# Fitting an antibody to a DUF2188 protein

An arginine on one of the target's loops meets paired glutamates and a phenylalanine in the antibody's heavy chain. The target is a DUF2188 domain-containing protein from Actinomycetes, and the binder is an antibody Fv. All structures and outcomes here come from computation, not experiment.

Target: MAQGDIETYWEDGSWKNRREGSERAFGVGYGTKDEAIAAGRAAAQTDKVEHVIKNQDGTISEKNSYGHDPRNVPG

Starting design: VH: QVQLVQSGAEVKKPGASVKVSCKASGYISSNGFAEWVRQAPRQGLEWMGEIRTKNGRTRLNQKFKDRVTMTRDTSTSTVYMELSSLRSEDTAVYYCARGQGTSAFIYWGQGTLVTVSS VL: DIVMTQTPLSLSVTPGQPASISCRSSQSLYYGSSYYRLYWYLHKPGQPPQLLIYEASNRYSGVPDRFSGSGSGTDFTLKISRVEAEDVGVYYCMQTRQTPWTFGGGTKVEIK

Predicted complex (target, then binder):
Amino acid sequence: MAQGDIETYWEDGSWKNRREGSERAFGVGYGTKDEAIAAGRAAAQTDKVEHVIKNQDGTISEKNSYGHDPRNVPG
Amino acid sequence: QVQLVQSGAEVKKPGASVKVSCKASGYISSNGFAEWVRQAPRQGLEWMGEIRTKNGRTRLNQKFKDRVTMTRDTSTSTVYMELSSLRSEDTAVYYCARGQGTSAFIYWGQGTLVTVSS
Amino acid sequence: DIVMTQTPLSLSVTPGQPASISCRSSQSLYYGSSYYRLYWYLHKPGQPPQLLIYEASNRYSGVPDRFSGSGSGTDFTLKISRVEAEDVGVYYCMQTRQTPWTFGGGTKVEIK
């Protein structure tokens, strides 16, 4: 995962989304995987980065790319 | 369900210290922060600082710089806030809060009234 | 420090009528992906604060749909479409974009 990519993951009883490089999840904890995926997908689409979706055990379930927009080079 | 239970109310004299505890139960984030917020009578909410429960690292509001210490005991899922050199202006209700790895303050303790009177 | 300015300081509202509270920050609260590190809390007397809105516009679980948040950048609004007696209390916006985390001064909502 590159910095700025979005990760949807399970942690401590809820589904969460994190931006790589951040200490904190954005949004809130979600009760269902689908709710968290929807929020994470929206974020990844907006930022044009990858969205990595993990299973409860931490293994990767799915990876989706919505483009690459280098953060130091305006496009 | 996370519950945060704080220690009871305290009455202190100026110059003393107070240590407030906040015990968490339920699903506790391994990567979370515990936040401390206070409210003096007829005043707004004021953030005092936070402690990362995993490693004990703190970020403190510089207003309180040398007067506040935050610690945690991972074996009991308890965080502590100690405020020293108390002044009458420190009379307030002190809250702990947790976002469970997010920036929202989702779970709040019941509050601990600290009264500083001469 | 990011200064959070709330207006008005108080509202006296007839039950069933709308209320609107403004929160302005001294710096952008943008966090990326159209997310803002801006939160709204309701503080009722005798209770701890409760989360209403996270990241400017998202209603937290269990919060009635008469509450809505909007805004971007430095300018944010909380609206209550129909104020009810249980909505009485002091409303605070909060930012977590930059330490120290800071709250607005609060807006007291009362029923007249």
């Amino acid at each position: 995962m590159a910095q700025g990519d979005i990760e949807t993951y399970w942690e401590d009883g809820s589904w969460k989304n994190r931006r790589e490089g951040s200490e904190r999840a954005f949004g809130v904890g979600y009760g269902t995987k689908d709710e968290a995926i929807a929020a994470g997908r929206a974020a990844a689409q907006t930022d044009k980065v990858e969205h990595v979706i993990k299973n409860q055990d931490g293994t990767i379930s799915e990876k989706n790319s919505y483009g690459h927009d280098p953060r130091n080079v305006p496009g | 369900q996370v519950q945060l239970v704080q220690s009871g109310a305290e009455v202190k004299k100026p110059g003393a210290s107070v240590k407030v505890s906040c015990k968490a139960s339920g699903y506790i984030s391994s990567n979370g922060f515990a936040e401390w917020v206070r409210q003096a009578p007829r005043q707004g909410l004021e953030w005092m600082g936070e402690i990362r429960t995993k490693n004990g690292r703190t970020r403190l509001n510089q207003k309180f710089k040398d007067r506040v210490t935050m610690t945690r005991d991972t074996s009991t899922s308890t965080v502590y806030m100690e405020l020293s050199s108390l002044r009458s202006e420190d009379t307030a209700v002190y809250y702990c809060a947790r976002g469970q790895g997010t920036s929202a303050f989702i779970y709040w303790g019941q509050g601990t009234l600290v009264t500083v009177s001469s | 420090d990011i200064v959070m300015t709330q207006t008005p300081l108080s509202l006296s509202v007839t039950p069933g009528q709308p209320a609107s509270i403004s929160c302005r920050s001294s710096q952008s609260l943008y966090y990326g992906s159209s997310y803002y590190r801006l939160y709204w809390y309701l503080h009722k007397p005798g209770q701890p604060p409760q989360l209403l809105i996270y990241e400017a516009s998202n209603r937290y679980s269990g919060v009635p749909d008469r509450f809505s948040g909007s805004g971007s950048g430095t300018d944010f609004t909380l609206k209550i479409s129909r104020v009810e007696a249980e909505d009485v209390g002091v409303y605070y916006c909060m930012q977590t974009r930059q330490t120290p985390w800071t709250f607005g001064g609060g807006t007291k909502v009362e029923i007249k």

Numbering runs sequentially along each chain. Each step is compared with the baseline, the best design so far, and substitutions carry forward only where stated.

## The central interface

Heavy-chain Phe33 rests against target Arg24, and light-chain Tyr54 against target Gly27 and Val28. What follows from Phe33Gln with Tyr54His?

Computed binding goes down, and no reliable pose emerges. Both large rings may supply useful packing, but their effects cannot be separated.

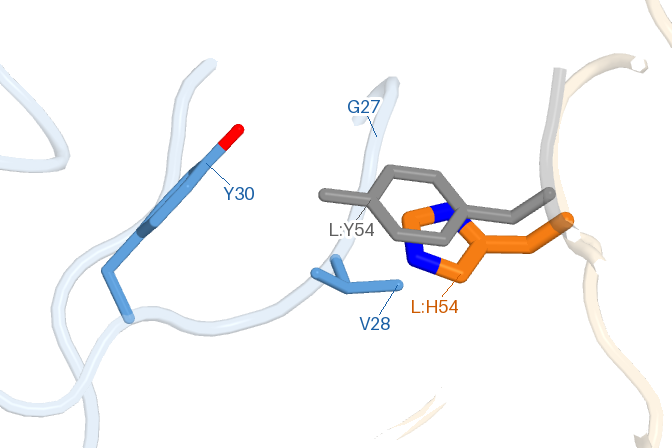
Light-chain Tyr54His near target Gly27 and Val28, with the old side chain gray, the new orange and target residues blue. These views use one predicted model apiece and draw its polar contacts as dashes; some don't hold up in repeat predictions, and the text doesn't count them.

Heavy-chain Ile106 grazes target Val28, and light-chain Arg37 grazes target Ser22. Do Ile106Val and Arg37Lys matter?

Predicted binding is unchanged. The valine makes no lasting contact and the lysine brushes target Phe26, suggesting that these marginal positions tolerate similar chemistry.

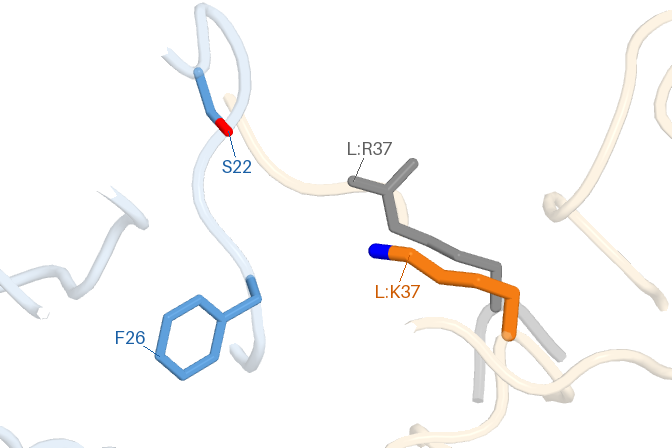
Light-chain Arg37Lys near target Ser22 and Phe26.

Heavy-chain Ser103 skims target Arg24 and Ala25, while light-chain Tyr60 leans on target Val28. How does Ser103Gln with Tyr60Val fare?

The pair is predicted to destabilize the complex, leaving the binder's placement uncertain. Glutamine may crowd CDR-H3, or valine may give up packing.

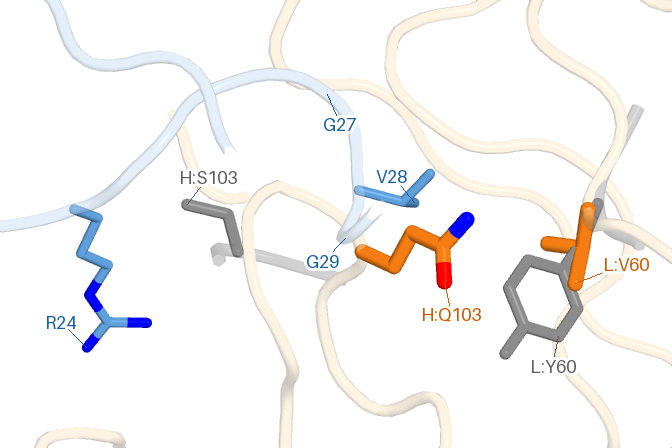
Heavy-chain Ser103Gln and light-chain Tyr60Val, overlaid on the earlier pose, near target Arg24 and Val28.

Heavy-chain Gly101 hydrogen-bonds backbone to backbone with target Ala25, and heavy-chain Thr102 contacts target Val28. What about Gly101Asp with Thr102Val?

Predicted binding is reduced, with no dependable pose. Such a close backbone approach may suit glycine, although the lost threonine hydroxyl could also matter.

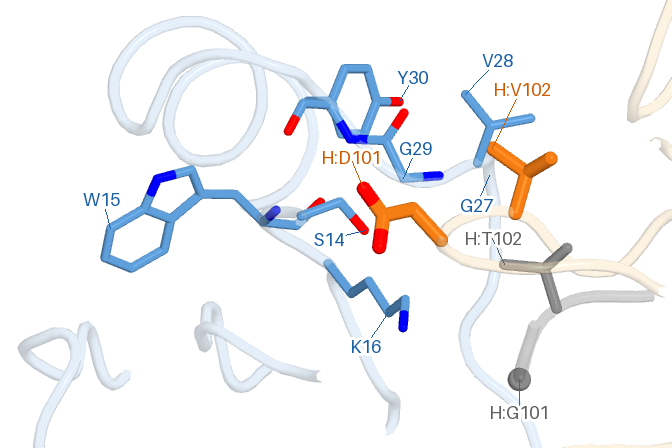
Heavy-chain Gly101Asp and Thr102Val, overlaid on the earlier pose, near target Lys16 and Val28.

Light-chain Tyr54, a framework residue, covers target Gly27 and Val28, while light-chain Trp101 just reaches target Arg24. What do Tyr54Lys and Trp101Asp do?

They give a poorer predicted binder with no settled placement. Aspartate might attract the arginine, but exchanging rings for charges probably sacrifices packing.

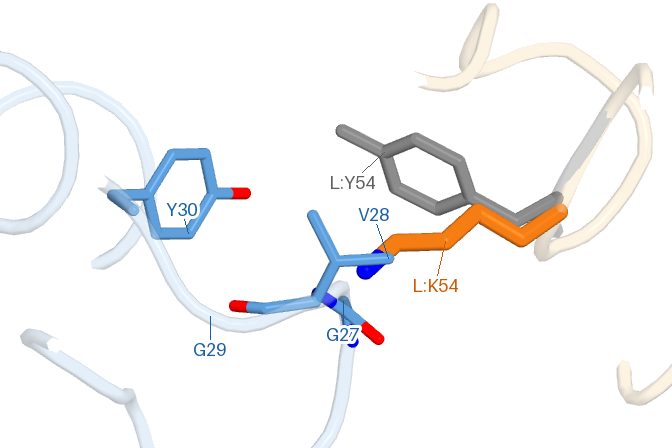
Light-chain Tyr54Lys, overlaid on the earlier pose, near target Gly27 and Val28.

## Around the target's arginines

Heavy-chain Arg59 sits near the like charge of target Arg24. Light-chain Ser33 hydrogen-bonds to target Arg19, Asp47 and the Ala43 backbone, and touches target Thr46. What is the effect of Arg59Asp with Ser33Tyr?

Computed binding stays level. The aspartate finds no steady partner, the tyrosine keeps a backbone bond to target Asp47 and lies against it, and heavy-chain Tyr27 leaves target Gly13. Relieved repulsion may offset the lost bonds.

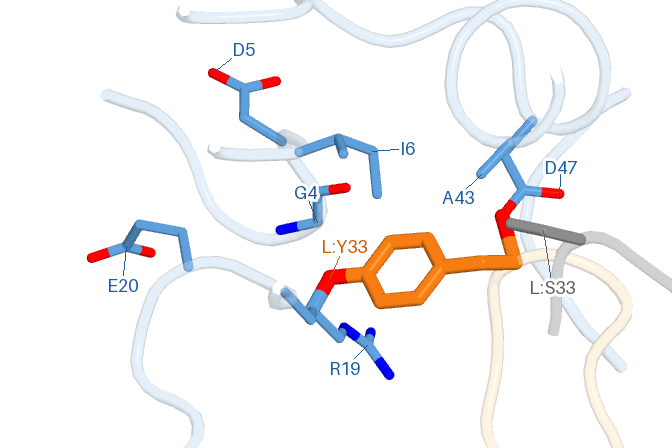
Light-chain Ser33Tyr near target Arg19, Ala43 and Asp47.

Light-chain Arg97 has no lasting target contact, and light-chain Trp101 grazes target Arg24. How do Arg97Leu and Trp101Phe compare?

Predicted binding is unchanged. Leucine stays out of contact, while phenylalanine settles against the arginine, so a smaller ring seems sufficient.

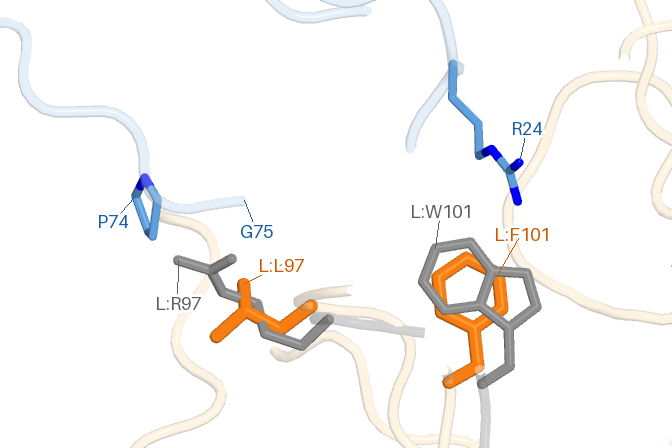
Light-chain Arg97Leu and Trp101Phe with target Arg24, Pro74 and Gly75.

Heavy-chain Gly101 and Thr102 meet target Ala25 and Val28, respectively. What happens with the hydrophobic pair Gly101Leu and Thr102Leu?

This step is predicted to impair binding, and its contacts cannot be assigned. The added bulk may keep CDR-H3 from lying along the target backbone.

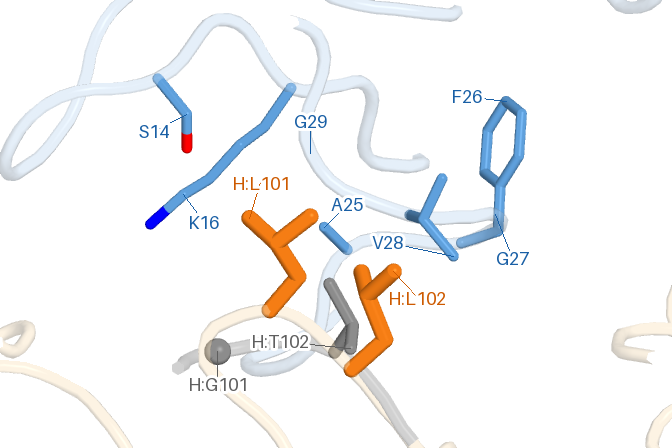
Heavy-chain Gly101Leu and Thr102Leu near target Ala25 and Val28.

Heavy-chain Ser30 bonds through its backbone to target Asp12, and light-chain Trp101 skims target Arg24. What comes of Ser30Thr with Trp101Phe?

Computed binding holds steady. Threonine adds a hydrogen bond to the aspartate, phenylalanine meets the arginine, and the heavy-chain Thr102 backbone bonds to that arginine too. The extra contacts bring no evident gain.

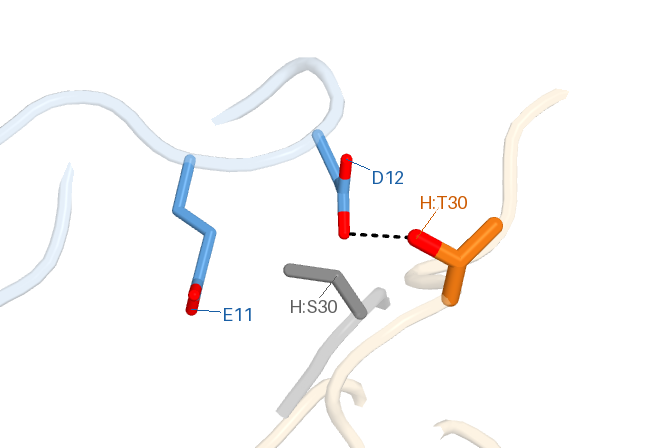
Heavy-chain Ser30Thr near target Glu11 and Asp12.

Heavy-chain Gly101 pairs with the target Ala25 backbone, and light-chain Trp101 borders target Arg24. How does Gly101Ser with Trp101Leu turn out?

It is a poorer predicted binder, lacking a trustworthy pose. Even a small side chain may disturb CDR-H3, or the light-chain position may need a ring.

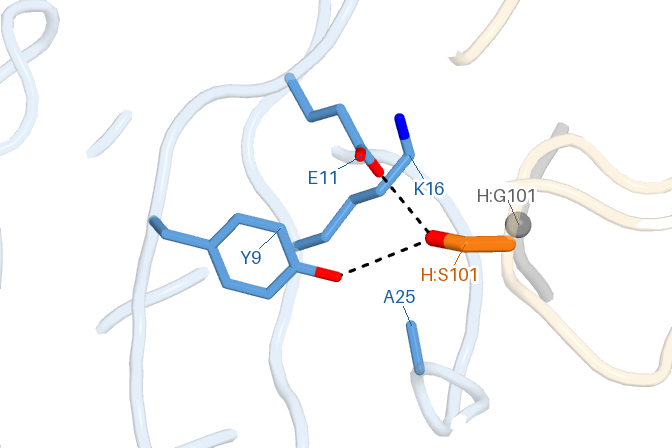
Heavy-chain Gly101Ser near target Lys16 and Ala25.

## CDR-L1 and the surrounding loops

Light-chain Tyr31 lies against target Arg19 and Phe26 and hydrogen-bonds to target Ser22. Light-chain Tyr60 contacts target Val28. What do Tyr31His and Tyr60Phe change?

Predicted binding is about the same. Histidine makes a backbone bond to target Arg19, phenylalanine only brushes the valine, and light-chain Arg37 nears the target arginine's like charge. Neither tyrosine appears essential.

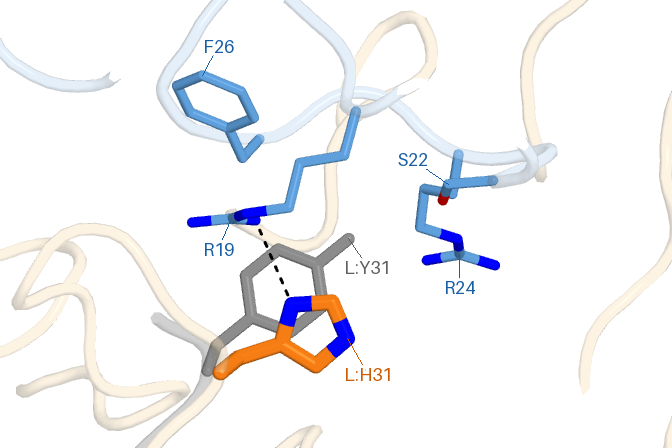
Light-chain Tyr31His near target Arg19, Ser22 and Phe26.

Light-chain Gly32 scarcely reaches target Arg19 and Asp47. Light-chain Tyr35 contacts target Phe26 and Ala43 and bonds to the target Ala39 backbone. What follows from Gly32Tyr with Tyr35Thr?

Computed binding goes up, and this becomes the baseline. The new tyrosine lies against target Arg19 and bonds to it through its backbone. Threonine makes no steady contact, and light-chain Tyr31 loses its bond to target Ser22. Covering the arginine with a ring plausibly outweighs these losses.

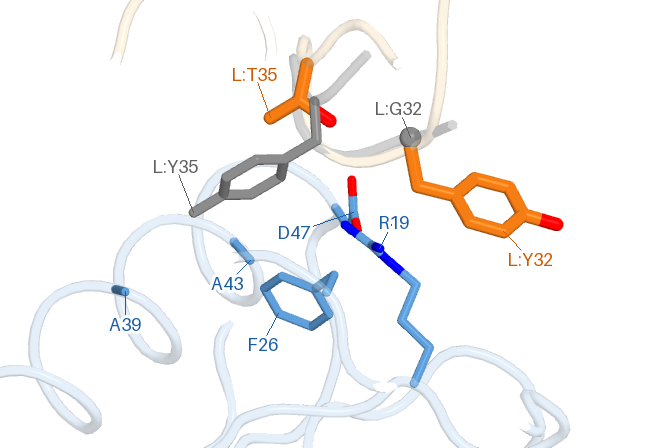
Light-chain Gly32Tyr and Tyr35Thr near target Arg19, Phe26 and Ala43.

Light-chain Tyr32 now covers target Arg19, while light-chain Ser33 hydrogen-bonds to target Arg19 and Asp47. What about Tyr32Gly with Ser33Leu?

Predicted binding is sharply reduced, and no convincing pose remains. Removing the ring probably costs much, especially with light-chain Tyr35 already gone, though leucine may contribute.

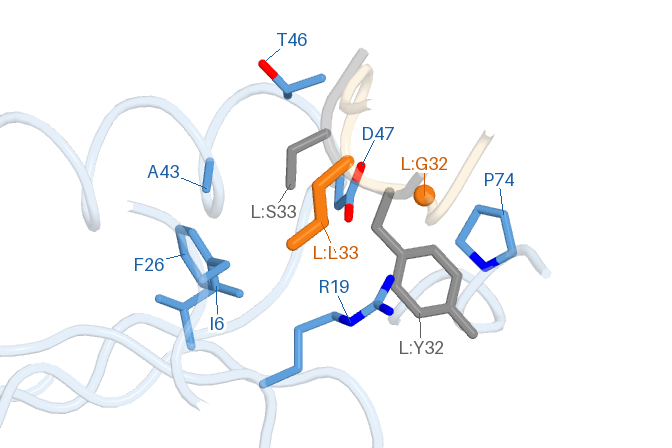
Light-chain Tyr32Gly and Ser33Leu near target Arg19 and Asp47.

Heavy-chain Arg57 forms a salt bridge with target Glu23, and light-chain Tyr60 rests on target Val28. How do Arg57Gly and Tyr60Thr fare?

Predicted binding is unchanged. Both contacts vanish, as do bonds from heavy-chain Tyr27 to the target backbone at Asp12 and Gly13. The contacts do not explain this tolerance.

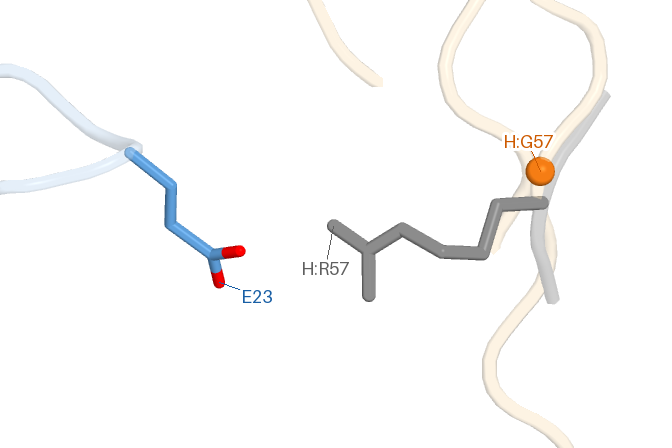
Heavy-chain Arg57Gly near target Glu23.

Heavy-chain Ser103 lightly touches target Arg24 and Ala25, while light-chain Ser33 bonds to target Arg19 and Asp47. What results from Ser103Tyr with Ser33Ala?

The pair is predicted to destabilize the complex greatly, with no reliable placement. Crowding at heavy-chain 103 would fit the earlier glutamine result, but the light-chain serine's lost hydroxyl may also count.

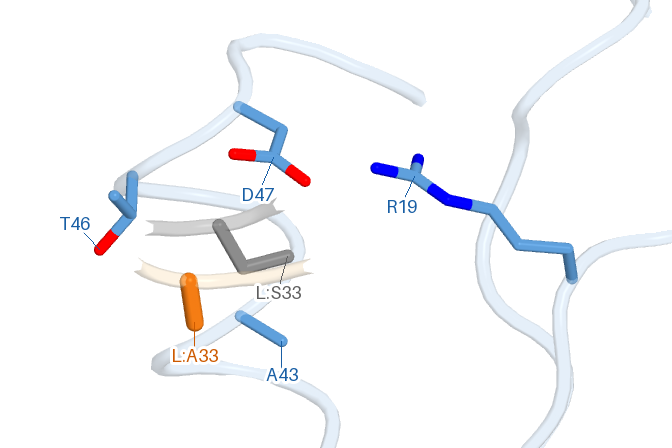
Light-chain Ser33Ala near target Arg19 and Asp47.

Heavy-chain Gln100 and Gly101 bond through their backbones to target Lys16 and Ala25, respectively. What do Gln100Trp and Gly101Glu do?

Computed binding goes down. Tryptophan lies against target Ser14, Lys16 and Gly29. Glutamate keeps the backbone pairing and adds bonds to target Tyr9 and Arg24, but approaches target Glu11. Repulsion may contribute, although a preference for glycine's flexibility better fits all the substitutions here.

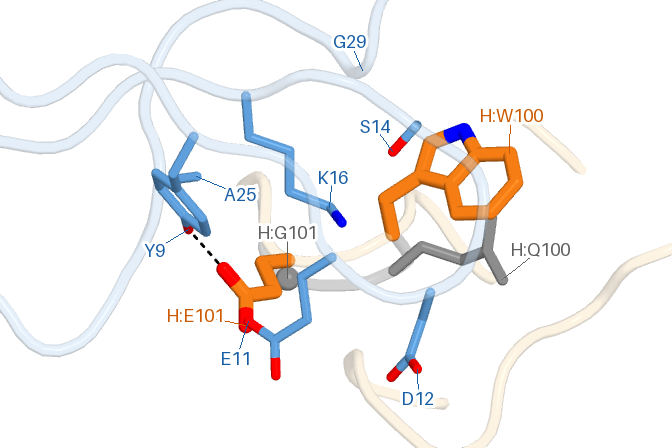
Heavy-chain Gln100Trp and Gly101Glu near target Glu11, Lys16 and Ala25.

## CDR-H1 and CDR-L1

Heavy-chain Ser30 hydrogen-bonds to target Asp12, and light-chain Tyr32 lies on target Arg19. What is the effect of Ser30Thr with Tyr32Phe?

Predicted binding is improved, and both substitutions join the baseline. Threonine keeps the backbone bond to the aspartate, while phenylalanine contacts target Ile6, Arg19 and Asp47. Light-chain Ser33 trades its bond to target Arg19 for one to the target Ala43 backbone. Since Ser30Thr appeared earlier in a neutral step, the more hydrophobic ring is the likelier, though unproven, cause.

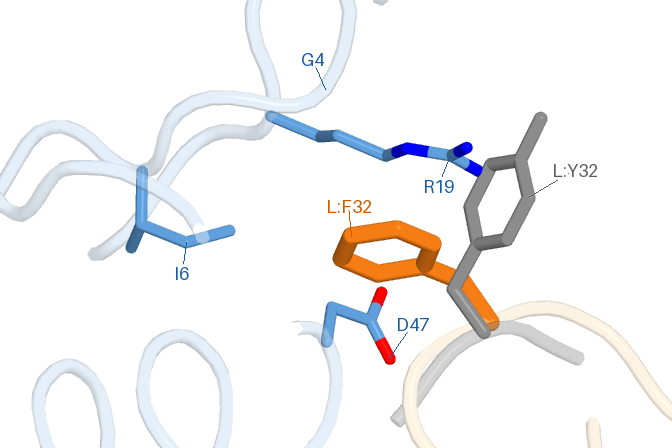
Light-chain Tyr32Phe near target Ile6, Arg19 and Asp47.

Heavy-chain Ile28 grazes target Asp12, and light-chain Thr35 has no steady partner. How does Ile28Thr with Thr35Ile turn out?

It is predicted to stabilize the complex and becomes the baseline. The heavy-chain threonine still only brushes the aspartate, while the light-chain isoleucine reaches target Phe26. Light-chain Ser33 loses its bond to target Ala43. Restored hydrophobic packing is a plausible reason, though neither substitution is tested alone.

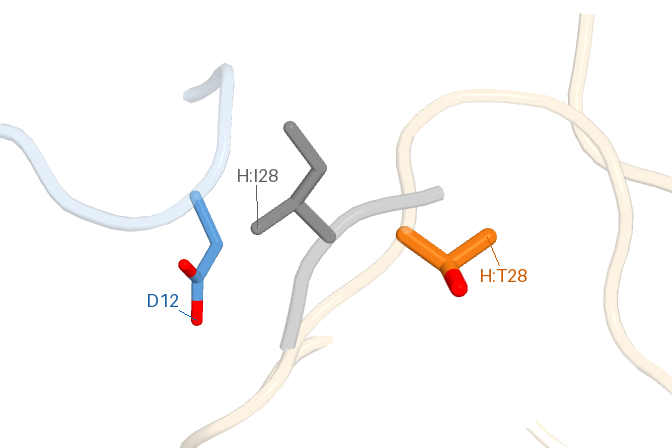
Heavy-chain Ile28Thr near target Asp12.

## The whole interface

The best design carries heavy-chain Ile28Thr and Ser30Thr with light-chain Gly32Phe and Tyr35Ile. It is a far better predicted binder than the start, and its interface is modelled with moderate confidence.

Final design: VH: QVQLVQSGAEVKKPGASVKVSCKASGYTSTNGFAEWVRQAPRQGLEWMGEIRTKNGRTRLNQKFKDRVTMTRDTSTSTVYMELSSLRSEDTAVYYCARGQGTSAFIYWGQGTLVTVSS VL: DIVMTQTPLSLSVTPGQPASISCRSSQSLYYFSSIYRLYWYLHKPGQPPQLLIYEASNRYSGVPDRFSGSGSGTDFTLKISRVEAEDVGVYYCMQTRQTPWTFGGGTKVEIK

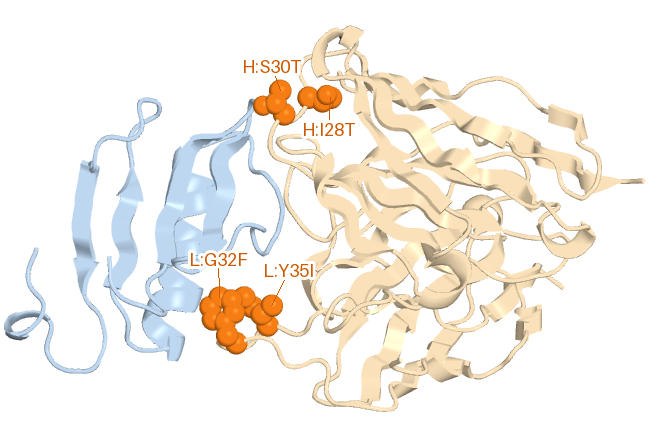
The final complex, with the target pale blue, the binder pale orange and side chains that differ from the start as orange spheres.

The predictions favor a hydrophobic CDR-L1 face: an aromatic ring at light-chain 32 against target Ile6 and Arg19, and isoleucine at light-chain 35 against target Phe26. Around target Arg24, they retain the salt bridges from heavy-chain Glu35 and Glu50, which are never varied, and appear to favor rings at heavy-chain 33 and light-chain 101. Along target Ala25 to Val28, they favor glycine at heavy-chain 101, a small residue at heavy-chain 103 and tyrosine at light-chain 54.

Heavy-chain 57 and light-chain 60 seem more forgiving. With the caution that every substitution comes paired with another, the predictions argue against adding bulk or charge to the middle of CDR-H3 and against stripping away the central aromatic rings.